Mutating an antibody Fv against an archaeal hydrogenase protein

A lone cysteine, directly after the N-terminal methionine, marks this site on a protein annotated as a hydrogenase from unclassified Candidatus Bathyarchaeota. The sequence may represent a single domain.

Target: MCLAVPGLVESVAGRTAVVDFGGVKREAVVDLMEPGAVKPGVYVLVHTGFVIQILDRREAEETLELWREVLRNVEPYGEL

Starting Fv: VH: QVQLQESGPGLVAPSQSLSITCTVSGFSFTDAYDNWVRQPPGKGLEWLGMIDSEGARLYNSALKSRLSISKDNSKSQVFLKMNSLHTDDTARYYCARNEGPDGWYWGQGTTLTVSS VL: DIVLTQSPASLSASVGETVTITCRASGNVLKLFAWYQQKQGKSPQLLVYYIDKLADGVPSRFSGSGSGTQYSLKINSLQPDDFGSYYCQHFLLAPITFGGGTKLEIK

Backbone model:
Amino acid sequence: MCLAVPGLVESVAGRTAVVDFGGVKREAVVDLMEPGAVKPGVYVLVHTGFVIQILDRREAEETLELWREVLRNVEPYGEL
Amino acid sequence: QVQLQESGPGLVAPSQSLSITCTVSGFSFTDAYDNWVRQPPGKGLEWLGMIDSEGARLYNSALKSRLSISKDNSKSQVFLKMNSLHTDDTARYYCARNEGPDGWYWGQGTTLTVSS
Amino acid sequence: DIVLTQSPASLSASVGETVTITCRASGNVLKLFAWYQQKQGKSPQLLVYYIDKLADGVPSRFSGSGSGTQYSLKINSLQPDDFGSYYCQHFLLAPITFGGGTKLEIK
């Protein structure tokens, strides 16, 4: 999805992190964050392929609940 | 730099349909997503919907029954269709693209007048 | 839906004054918050993104601030070119929403 998505950091290598979005793993650039702030086990918010914020557990859970609501309204590709 | 330009019919009668085309140039198609926003004369901005690079769509729920957004990546075009037009649909219609953390790139907009 | 309540709806100020426009969100927007300027007859132009980051080419007399549900745009030392309308926006989740706008008139 094209909005900001919360995920859990699995690993960090150089300027990128592998972020787990509930089973779907994608790379995200960490250059906007303080060095060392993004590490395995941290919840993050990803927008346009960039980590933009560290989330605490509560923020992550609240954001995921809002995200689930949005997903119920998505129309899949295939319509003209 | 990314540039967007809307083109549409200008004037349409009530109950007819609107089709507006957004042509995008100078851009990358990776995680970009395109938005449609309208602005009635003298009023604020209203988000209509969006389409991502894979074609998934979300719509403003108040207008969802009348809206359709689609795209043609080979022509770098995004389309807005709105059915059953009312005079209240008179507005300037914008397309806007988000490609990165630094906000949206907006087209100049195209004016739609719905009048008998 | 996250509703943005923007105030004031209109504002008159003189060149050289400092003004503040506020925007209250009905829910946390997690930094996905922007300010736009719109001149008469033109498309919106980005001023500030991620609450307090200035867009390229925007003068430093513009500044954004806020956290949680309360946000502000401050314009120091108003110039004649600052005349126009201003909108706040969140883009955390769909539906994406805008504040109702502030029309800034320079006297």

All complex structures and binding effects here are computed, not measured. Binder residues carry H: or L: for the heavy or light chain and are numbered sequentially along each. Target residues have no prefix.

At the start, H:Y33 and H:M50 cover C2 and L3, while H:Y33 and L:Y50 hydrogen-bond to H47 on a target strand. The light chain reaches the helical residues T63, L66 and V70, and CDR-H2 follows the tail from V74 to E79. Each mutant is made from, and compared with, the baseline, meaning the best design so far.

1. H:E99→D + H:P101→E is expected to reduce affinity. In CDR-H3, H:E99 only grazes T48, whereas H:P101 rests against target L32 and F50. The mutant cannot be placed reliably on the target. A carboxylate probably suits that hydrophobic patch poorly, although the effects of the two mutations cannot be separated.

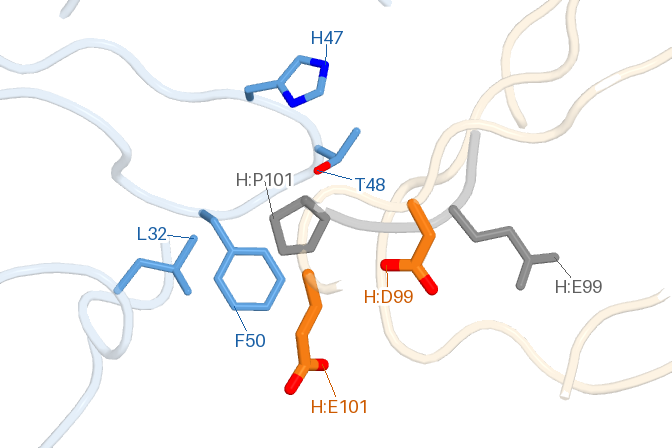
H:E99→D + H:P101→E near L32, H47, T48 and F50, with old side chains gray, new ones orange and target residues blue. Here and below, any dashes link polar atoms that lie close in one sampled model; the description keeps to bonds found in a majority of the models.

2. H:R57→H underperforms in silico. This CDR-H2 arginine pairs its backbone with that of E75, hydrogen-bonds to the backbones of P76 and E79, and forms a salt bridge with E79. Histidine is shorter and mostly neutral, but its complex is too uncertain to show what goes amiss.

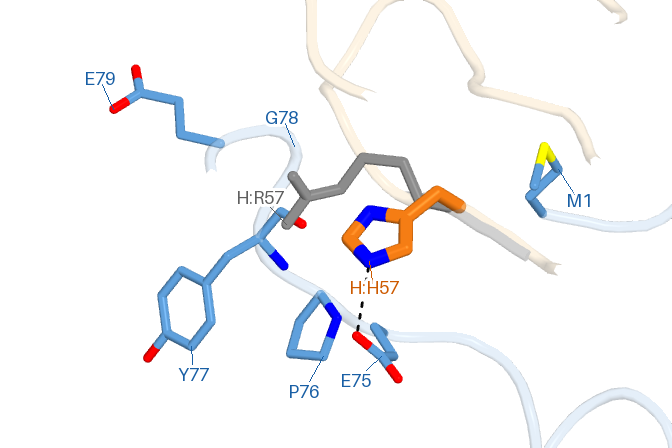
H:R57→H beside target E75, P76, Y77 and E79.

3. H:D52→V + H:G55→I leaves predicted binding essentially unchanged. Both CDR-H2 positions start with marginal contacts. The binder shifts, with the valine brushing L3 and the isoleucine making a backbone hydrogen bond to Y77. H:D31 gains a salt bridge to R26, but H:R57 loses its bond to P76 and H:L58 leaves V70, so gains and losses may cancel.

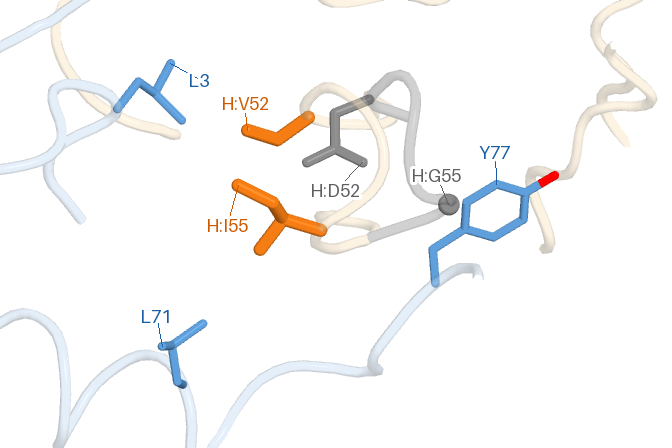
H:D52→V + H:G55→I near target L3, L71 and Y77, with the old binder laid onto the new pose.

4. H:Y33→R + L:Y50→F is predicted to be harmless. In CDR-H1, arginine keeps the bond to the C2 backbone but lies against T48 instead of C2 and L3. In CDR-L2, phenylalanine keeps I52 and lets go of H47. Both tyrosine hydrogen bonds to H47 vanish, suggesting that neither is essential here.

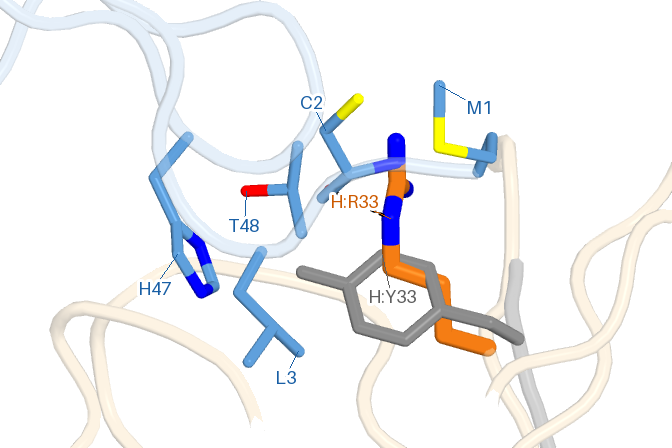
H:Y33→R among target C2, L3, H47 and T48.

5. With H:Y33→V + H:L58→I, predicted binding stays about level. Valine still touches C2 but gives up L3 and the tyrosine's hydrogen bonds. In CDR-H2, isoleucine holds M1 and V74 while losing V70 and N73. A small side chain appears sufficient next to the cysteine.

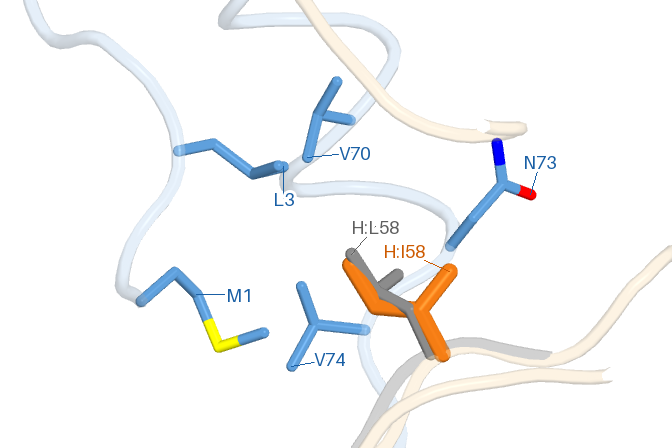
H:L58→I facing target M1, V70, N73 and V74.

6. H:R57→I is expected to have little effect on affinity. Isoleucine preserves the backbone pairing with E75 and leans on Y77, while the bonds to P76 and E79 disappear. The salt bridge therefore seems dispensable, and loss of charge alone is unlikely to explain the histidine result in mutant 2.

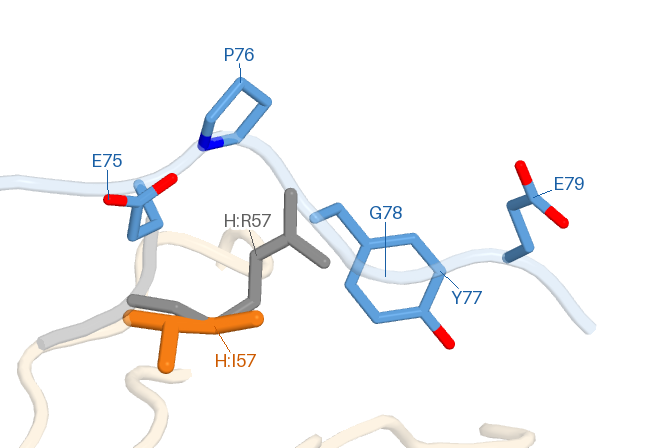
H:R57→I alongside target E75, Y77 and E79.

7. H:E54→I + H:R57→H is expected to be a weaker binder. H:E54 only skims Y77, whereas its CDR-H2 neighbor H:R57 bonds along the tail. No dependable model of the complex emerges. Histidine is the likelier culprit because it also underperforms alone, and the effect of the isoleucine remains unknown.

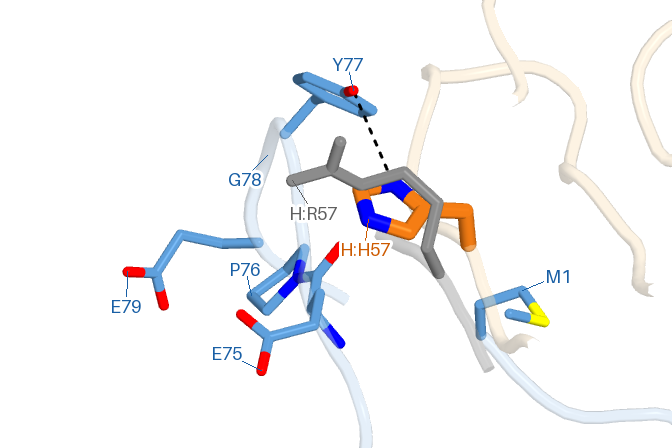
H:R57→H with the target tail from E75 to E79.

8. H:D31→K performs much like the baseline in silico. The CDR-H1 aspartate scarcely reaches G49, and lysine finds no lasting partner. Charge reversal is probably tolerated because this position lies at the rim of the interface.

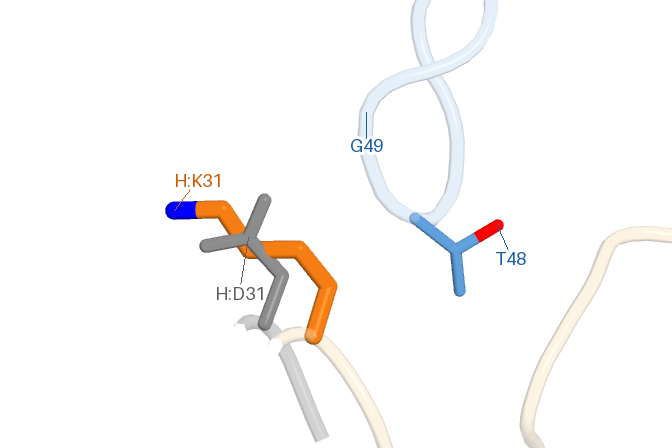
H:D31→K near target T48 and G49.

9. Predicted binding is about the same for H:D52→E + L:I96→L. Glutamate loses the aspartate's faint contact with M1 and C2. In CDR-L3, leucine settles against M1, where isoleucine only brushed L3. Meanwhile H:M50 releases L3 and H:L58 releases M1, so hydrophobic contact seems merely to be redistributed.

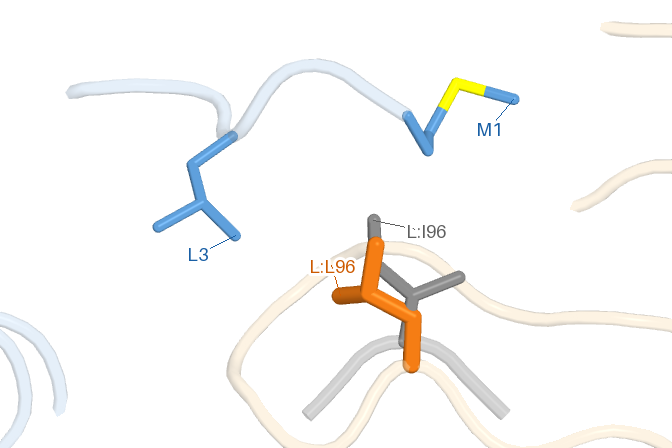
L:I96→L beside target M1 and L3.

10. L:L92→Y is predicted to be neutral. The CDR-L3 leucine sits loosely by L3, A4 and L45, and the larger tyrosine reaches L66 on the helix. That gain may be offset as H:L58 parts from V70, L:K31 from Q53 and L:L32 from A4. The starting design is still the baseline.

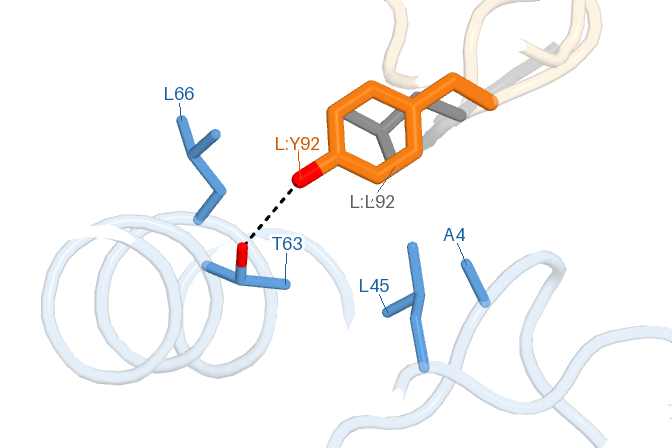
L:L92→Y among target A4, L45, T63 and L66.

11. L:L93→G is expected to enhance affinity greatly, and it becomes the baseline. This CDR-L3 leucine lies against L66 and V70, whereas glycine hardly reaches V70. Around it, L:L92 takes up L66, L:L30 gains E59 and L:L32 trades H47 for L45, though H:L58 loses M1. Less bulk, or more backbone freedom, may let the light chain seat better against the helix. A side chain can make plausible hydrophobic contacts and still be worth removing.

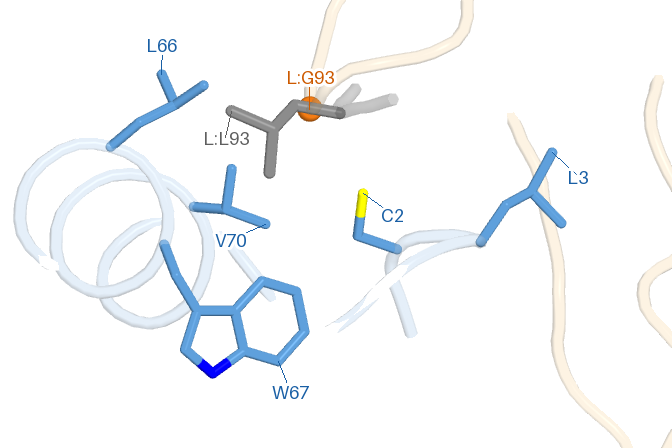
L:L93→G opposite target L66, W67 and V70.

12. H:Y33→T + H:N98→T outperforms the new baseline in silico, and both mutations are carried forward. By this stage H:Y33 rests on M1, and H:N98 in CDR-H3 only grazes H47 and T48. Both threonines close on C2, with H:T33 hydrogen-bonding to its backbone. H:M50 moves from C2 to M1, which also gains H:L58 and a backbone bond from H:D52. The compact pair may accommodate the N-terminus better, but neither can be credited alone.

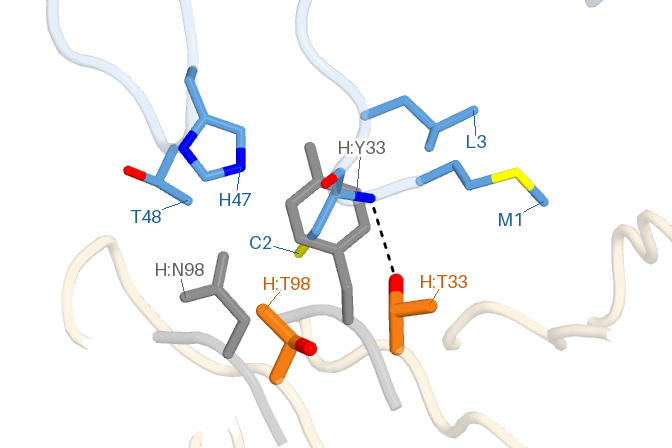
H:Y33→T + H:N98→T around target M1, C2, H47 and T48.

13. L:Y50→P is predicted to be very harmful. Tyrosine hydrogen-bonds to H47 and covers H47 and I52, while proline has no stable contact. L:Y49 picks up a bond to H47, and the backbone bond to Q53 passes from L:K31 to L:L30, apparently without compensating. Since phenylalanine was tolerated in mutant 4, the missing ring or proline's backbone constraint is a likelier cause than the missing hydroxyl.

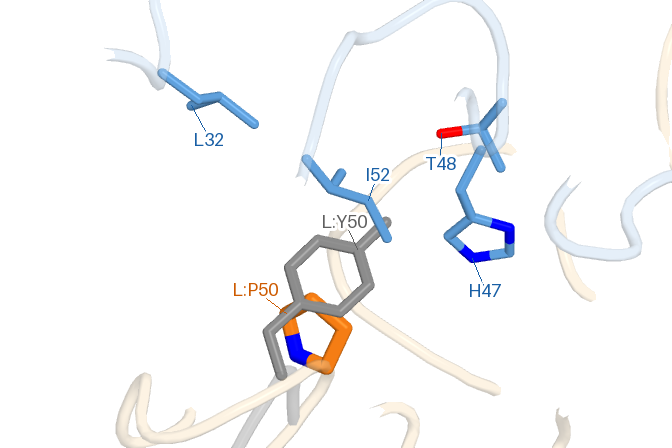
L:Y50→P facing target L32, H47, T48 and I52.

14. Predicted binding is sharply reduced by H:Y59→H + L:Y50→P. In CDR-H2, histidine retains only a trace of the tyrosine's contact with E75. Proline again abandons H47 and I52, with similar rearrangements nearby. It causes a large drop by itself, so this mutant says little about H:Y59.

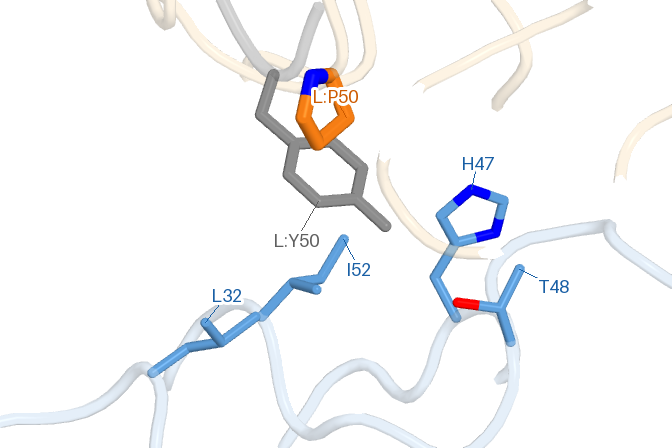
L:Y50→P beside target H47 and I52.

15. L:L32→A is expected to be a stronger binder and becomes the baseline. The CDR-L1 leucine contacts A4, L45 and I52, while alanine just brushes A4. L:F91 now forms a backbone-to-backbone hydrogen bond with A4, suggesting that the smaller residue lets the main chains approach. H:M50 regains C2 and H:L58 trades M1 for V70, although H:T33 and H:D52 lose their hydrogen bonds to the N-terminal backbone.

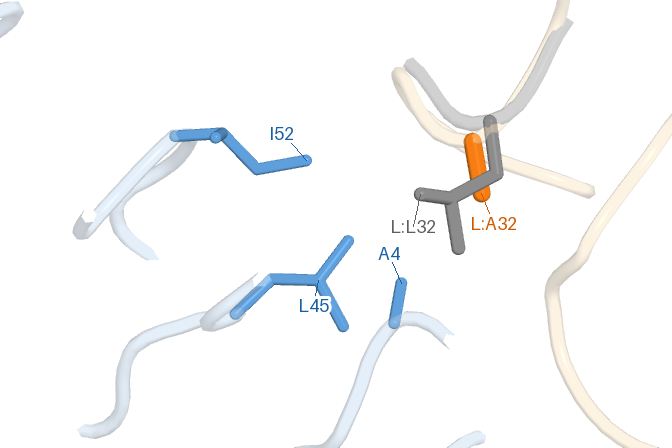
L:L32→A near target A4, L45 and I52.

16. L:L92→M is predicted to be harmless but brings no clear gain, so leucine stays. Leucine now spans L45, T63 and L66. Methionine keeps L45 and T63, and L:F91 loses its packing against A4. A flexible hydrophobic side chain of similar size seems to serve about equally well.

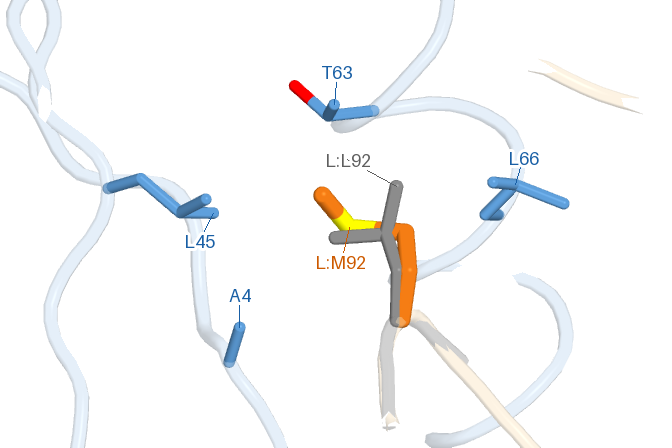
L:L92→M among target A4, L45, T63 and L66.

17. With L:K31→V, expected affinity hardly moves, and lysine is retained. Both CDR-L1 residues touch Q53 and bond to it through the backbone, which may explain the tolerance. Valine adds I52, and H:N35 and H:T98 gain bonds to the M1 backbone, while L:L30 leaves Q53. The contacts do not explain why these additions bring no benefit.

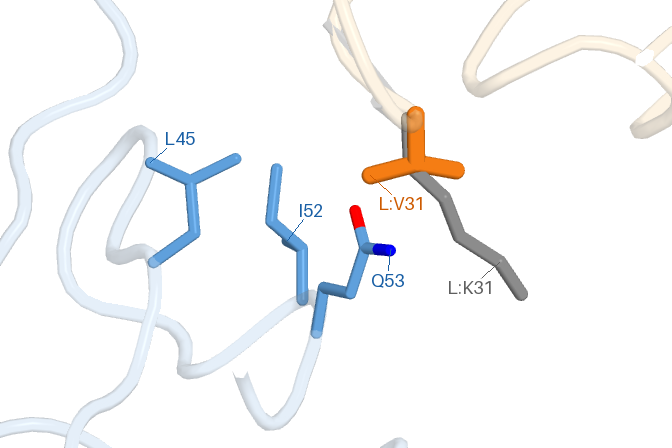
L:K31→V next to target L45, I52 and Q53.

18. H:A56→L + H:Y59→K roughly matches the baseline in silico and is not kept. In CDR-H2, leucine turns alanine's glancing contact with the tail into packing against V74. Lysine lies against E75 as tyrosine did and adds a salt bridge, while H:M50 loses C2. Ion pairs often yield little because both charges must shed water, which may apply here.

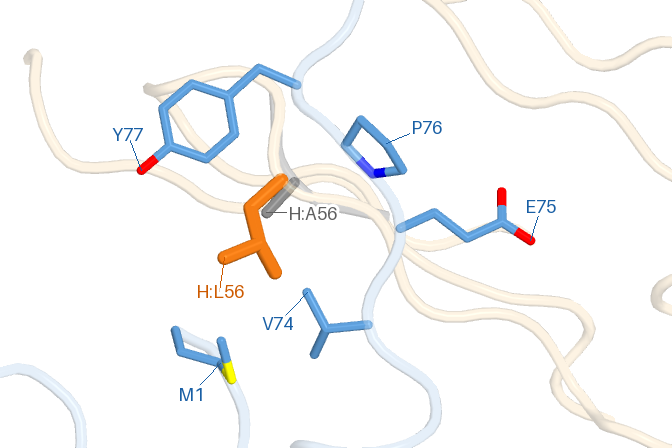
H:A56→L along target V74, E75, P76 and Y77.

The best design is mutant 15, which carries H:Y33→T + H:N98→T + L:L32→A + L:L93→G. Its interface is modelled with confidence, and its predicted binding is greatly improved over the start.

Final Fv: VH: QVQLQESGPGLVAPSQSLSITCTVSGFSFTDATDNWVRQPPGKGLEWLGMIDSEGARLYNSALKSRLSISKDNSKSQVFLKMNSLHTDDTARYYCARTEGPDGWYWGQGTTLTVSS VL: DIVLTQSPASLSASVGETVTITCRASGNVLKAFAWYQQKQGKSPQLLVYYIDKLADGVPSRFSGSGSGTQYSLKINSLQPDDFGSYYCQHFLGAPITFGGGTKLEIK

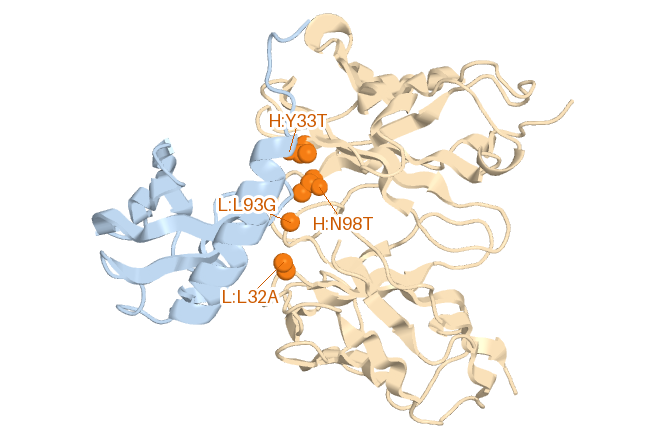
The final complex, with the target pale blue, the binder pale orange and side chains that differ from the start as orange spheres.

Around the target's N-terminus, the predictions favor compact side chains against C2, represented by the pair H:T33 and H:T98, with hydrophobic H:M50 and L:I96 covering M1 to L3. On the strands, the modelled interface relies on aromatic L:Y50 over H47 and I52, L:F91 against H47 and A4, and nonpolar H:P101 on F50. L:L30 and L:L92 link L45 to the helix, with methionine an acceptable substitute at L:92. H:R57 and L:K31 supply backbone hydrogen bonds to E75 and Q53, and both tolerate a branched hydrophobic replacement. H:L58 adds aliphatic contact with V70 and V74.

The predictions most clearly favor making room, with glycine at L:93 facing the helix and alanine at L:32 beside A4. They disfavor proline at L:50, histidine at H:57 and the combination H:E99→D + H:P101→E near the hydrophobic patch at F50. Mutants that add salt bridges at the edge of the site show no predicted advantage, so close fit appears to matter more here than added charge.